Substitutions in a minibinder against a Raineyella flavin reductase family protein

The binder covers a mixed surface on its target, a flavin reductase family protein from Raineyella: strands rich in hydrophobic side chains, a helix bearing phenylalanines and arginines, and the loops around them.

Target sequence: MTDDARTDEQLGAEDFRAVFRRHAGGVAVVTAVGPDGPRGFTATSVVSVSVDPAYFAFSVNATSSSRAVIEAADGVVVNVLSAAQSDVAARFAAPAQDRFAGIATEVLPGGEIVLSGAVGWVQGRIEQRIDIAGSLLVIARAVRADLGPRAFPLVYVDHAYHRLSEDSRLR

Starting binder sequence: HPSPEEQEEFRRALAEGKAKTEAVIQRLVDDGIVKSEAAKGRLMFMLLASFYADAAGLSFDEANYEFGSDN

The binder has 71 residues and three helices. The effects described here are computational, with structures and outcomes alike coming from prediction and none from an assay. Each mutant is made from the best design so far and compared with it.

1. S50I is predicted to bind more tightly and is carried forward. In binder helix 2, serine only grazes target S59, N61 and S135, whereas isoleucine rests against I132 and S135. The larger nonpolar side chain probably suits this hydrophobic strand edge. The pose also shifts, adding contacts such as binder M46 with target L137.

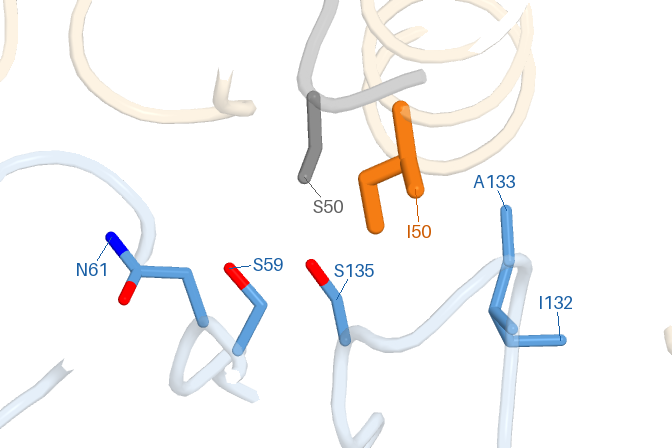
S50I, with the old side chain in gray, the new one in orange, and target S59, N61, I132, A133 and S135 in blue. The close-ups each come from a single predicted structure, whose polar contacts are dashed; the text counts only contacts that most of the models share.

2. D70I makes no appreciable difference in silico and is not kept. In the binder's C-terminal tail, aspartate touches target S64. Isoleucine instead meets target T42 and A93 and forms a backbone hydrogen bond with T42. The pose shifts and binder M46 loses target L137, so gains and losses may cancel.

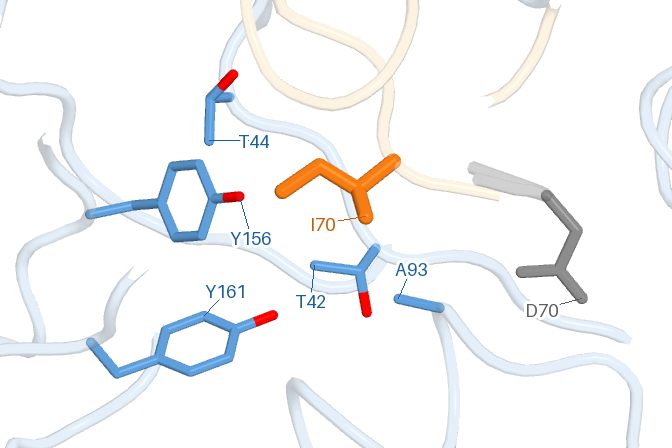
D70I near target T42, T44 and A93, with the old binder laid onto the new pose.

3. F60P outperforms the best design so far in silico and joins S50I. This helix 3 position trades contact with target S45 for T63. As the pose shifts, binder L58 reaches target R17 and binder N64 hydrogen-bonds to target N61. Proline restricts the backbone, which may help seat the helix against this target loop.

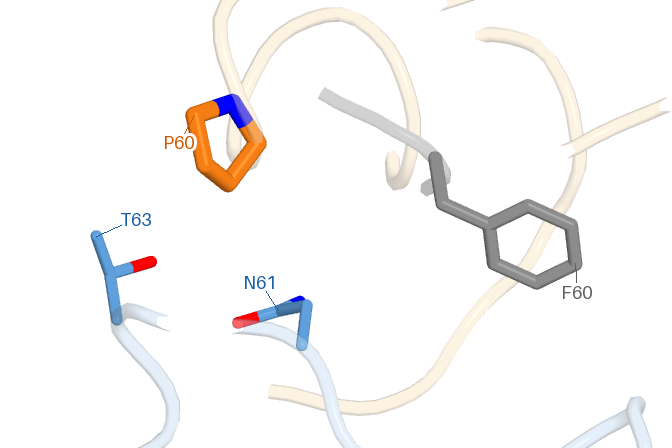
F60P beside target N61 and T63, with the old binder laid onto the new pose.

4. F10H is predicted to bind far more weakly and is dropped. In helix 1, phenylalanine only brushes target L11 and histidine makes no lasting contact, so direct contacts do not explain so large a loss. The pose shifts, separating binder I50 from target I132 and binder Y52 from target G12 and A13. The nonpolar ring may support the binder's own packing.

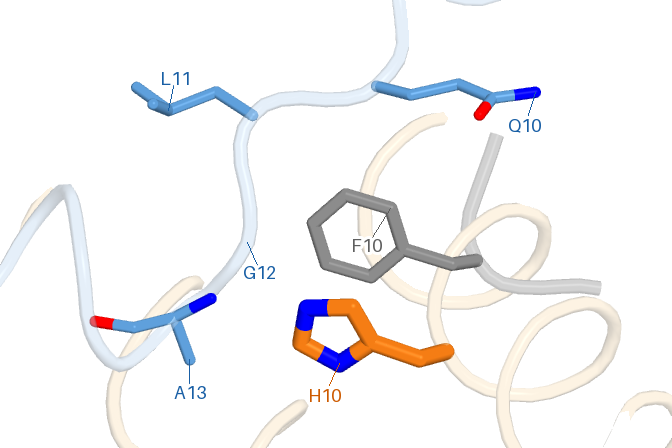
F10H alongside target Q10, L11, G12 and A13.

5. A23P/Y65D underperforms by a wide margin in silico, and neither substitution is kept. Position 23 has no stable target contact before or after, but proline could distort helix 1. In helix 3, Y65 lies against target H159 and hydrogen-bonds to H159 and Y156, while aspartate holds none of these contacts. The binder adopts a different pose, and either substitution could be responsible.

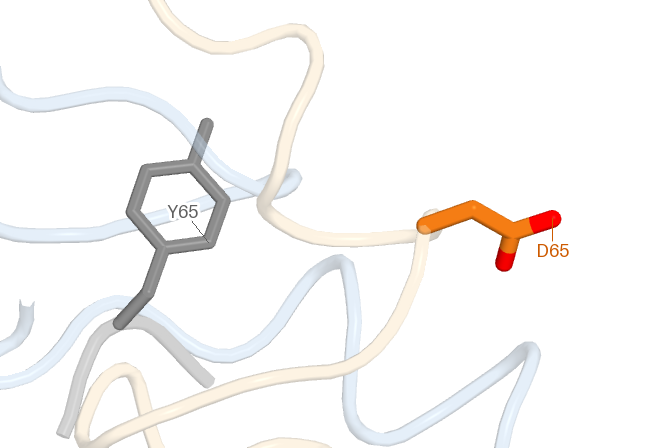
Y65D, with the old binder laid onto the new pose and no target residue close enough to be drawn.

6. S69N leaves predicted binding essentially unchanged and is set aside. Serine and asparagine at this tail position both skim target T42 and T44. Exchanging one small polar group for another apparently matters little where contact is so light.

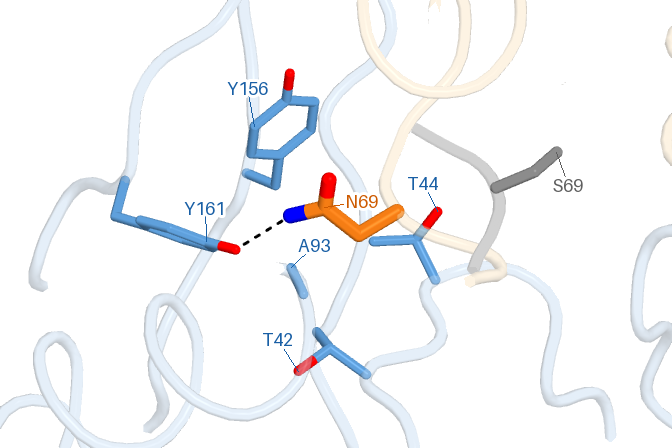
S69N near target T42, T44, A93, Y156 and Y161.

7. With E66R, the binder is predicted to bind more weakly, so glutamate stays. From helix 3, E66 lies against target R17, forms a salt bridge with R21 and hydrogen-bonds to H159. Arginine makes only glancing contacts, and neighboring binder Y65 loses its hydrogen bonds to target H159. A positive charge is probably unwelcome beside the target's arginines.

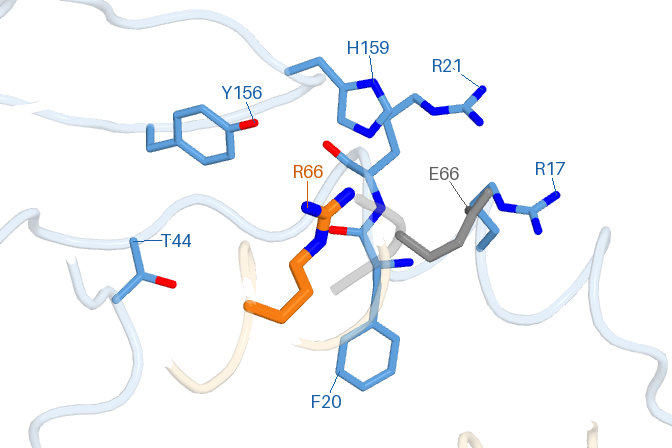
E66R near target R17, R21, Y156 and H159, with the old binder laid onto the new pose.

8. S69I performs on a par with the best design so far in silico and is not retained. Unlike the loosely engaged serine, isoleucine nestles against target T42, Y156 and Y161, and its backbone hydrogen-bonds to T44. Binder Y65 loses its backbone hydrogen bond to target Y156, which may offset the gain. A better-connected residue need not make a better design.

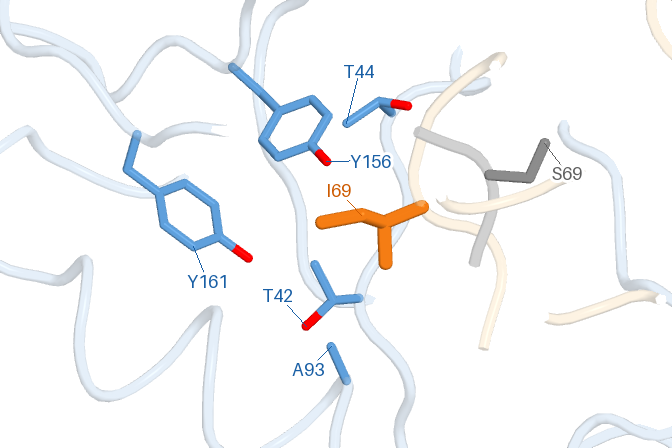
S69I among target T42, T44, Y156 and Y161.

9. D54K/D70I is predicted to bind more tightly, and both substitutions are carried forward. Position 54 in helix 2 touches target A133 as either residue. Position 70 gives up a backbone hydrogen bond to target N61 and settles against T42, T44, Y156 and Y161, pairing its backbone with that of T44. Binder E66 also gains a salt bridge to target R17. Isoleucine plausibly suits this partly aromatic patch, but D70I alone is neutral in mutant 2, before F60P, so the gain cannot be assigned to either substitution.

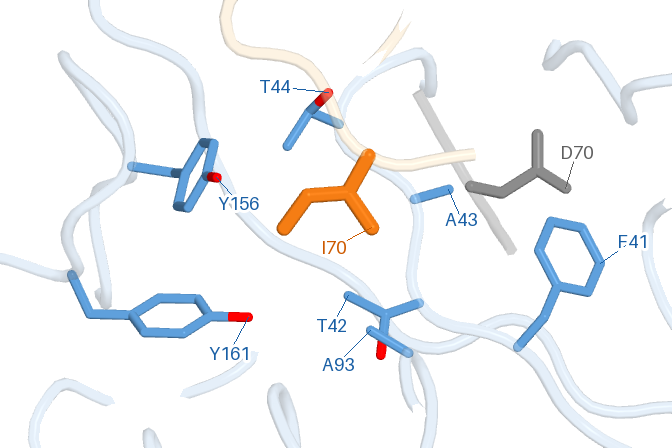
D70I with target T42, T44, A93, Y156 and Y161.

10. F51L/I70W underperforms in silico and is discarded. In helix 2, phenylalanine covers target I132 and A133, which leucine scarcely reaches. In the tail, tryptophan contacts target T42, A43, A93 and Y156 but loses Y161 and the backbone hydrogen bonds to T44. Too little bulk at 51, too much at 70, or both could explain the result.

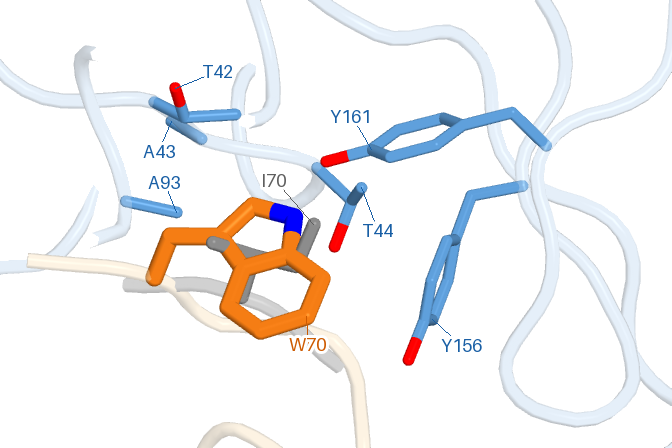
I70W with target T42, A43, T44, A93, Y156 and Y161.

11. M46N is predicted to bind more weakly, and methionine stays. From the middle of helix 2, it reaches target V47, F58 and L137. Asparagine replaces these contacts with a hydrogen bond to the backbone of target S45, probably poor compensation for leaving a hydrophobic patch unfilled.

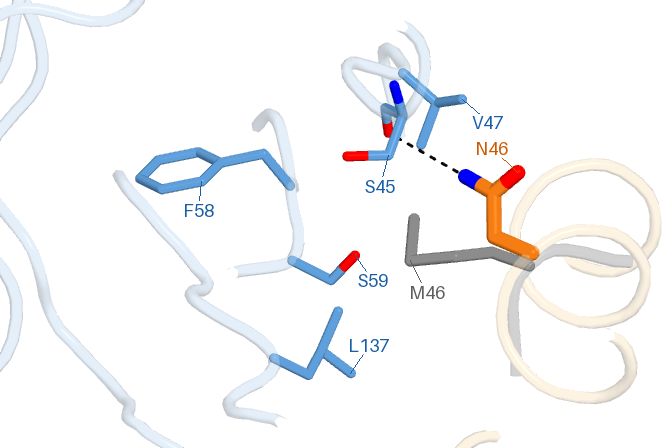
M46N with target S45, V47, F58 and L137.

12. E66D underperforms the best design so far in silico and is not kept. Glutamate forms salt bridges with target R17 and R21, while aspartate retains only R17. Binder I70 also loses its backbone hydrogen bonds to target T44. Together with E66R, this suggests that the position needs both negative charge and glutamate's reach.

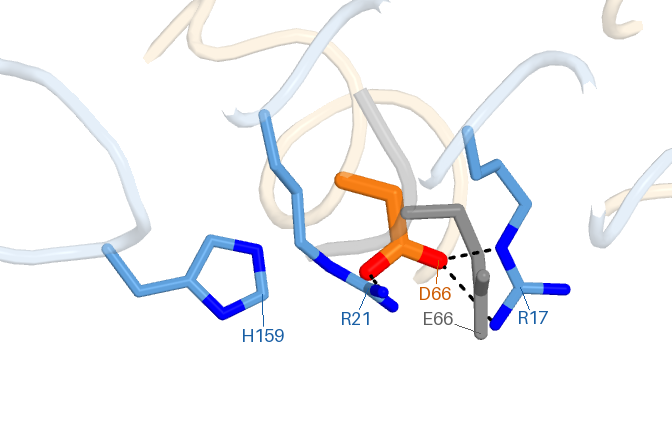
E66D beside target R17, R21 and H159.

13. The F67E mutant is predicted to bind more weakly and is dropped. The helix 3 phenylalanine sits against F16, R17 and F20 of the target helix. Glutamate leaves that face and only skirts target N61 and Y156 in a shifted pose. Despite the arginines nearby, this spot seems to prefer a nonpolar ring to another acid.

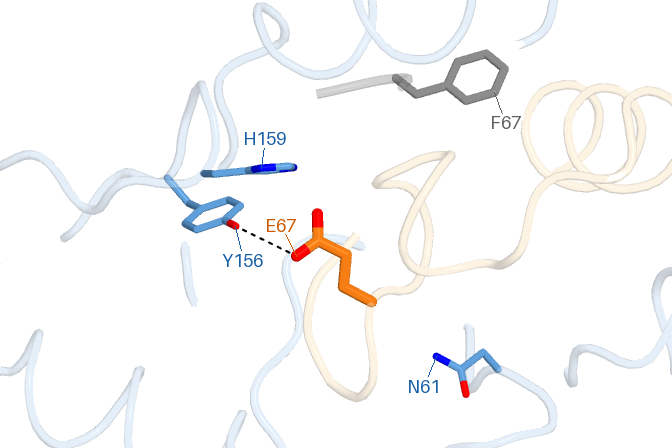
F67E near target N61, Y156 and H159, with the old binder laid onto the new pose.

14. K35Y comes out about level in silico, so lysine remains. In the loop between binder helices 1 and 2, lysine hydrogen-bonds to the backbone of target D52. Tyrosine does too, while adding a bond to the target V51 backbone and contact with target S50. The contacts do not explain why these additions bring no benefit.

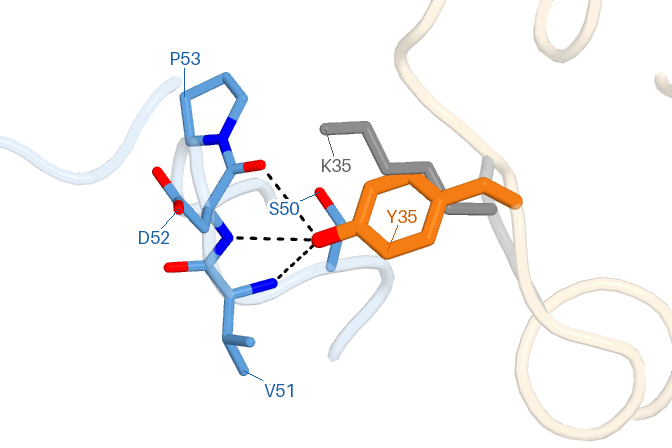
K35Y alongside target S50, V51, D52 and P53.

15. A39M/Y52V is predicted to bind much more weakly and is not carried forward. Both positions lie in helix 2. Methionine keeps alanine's contact with target V49 and adds S50, while valine keeps tyrosine's contact with target F16 but loses A13. Binder M46 also slips off target V47 and L137. Crowding at 39 and loss of the ring at 52 are both plausible causes, and this mutant cannot separate them.

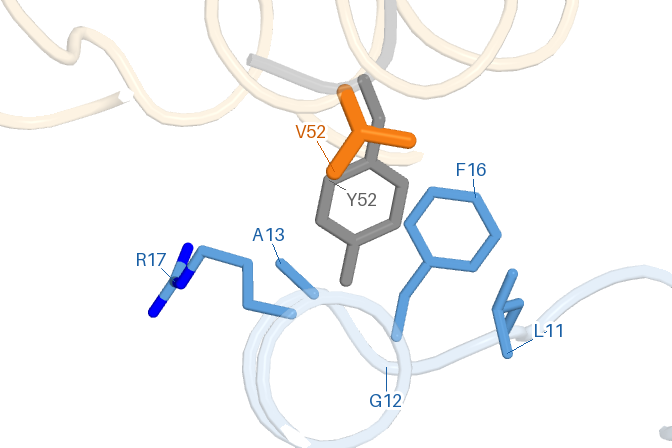
Y52V near target L11, G12, A13, F16 and R17.

The best design overall is mutant 9, which carries S50I/D54K/F60P/D70I and is predicted to bind far more tightly than the start, with a confidently modelled interface.

Final binder sequence: HPSPEEQEEFRRALAEGKAKTEAVIQRLVDDGIVKSEAAKGRLMFMLLAIFYAKAAGLSPDEANYEFGSIN

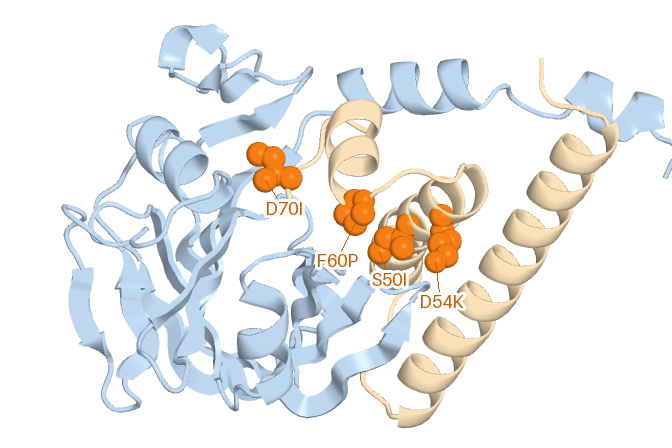
The whole final complex, with the target in pale blue, the binder in pale orange, and side chains that differ from the start as orange spheres.

The predictions favor a hydrophobic face on binder helix 2, with M46 against target V47, F58 and L137, and L47 and I50 around target I132. In helix 3, they favor proline at 60, a glutamate at 66 that reaches target R17 and R21, and an aromatic ring at 67 against target F16 and F20. Binder F10 also appears important, despite little direct contact. Less certainly, because the evidence comes from paired substitutions, they favor keeping binder A39, F51, Y52, K54 and Y65, along with I70 against target Y156 and Y161.

The modelled results argue against histidine at binder position 10, a short polar residue at 46, a shortened or positively charged side chain at 66, and an acid at 67. Extra contacts from binder positions 35 and 69 bring no predicted gain.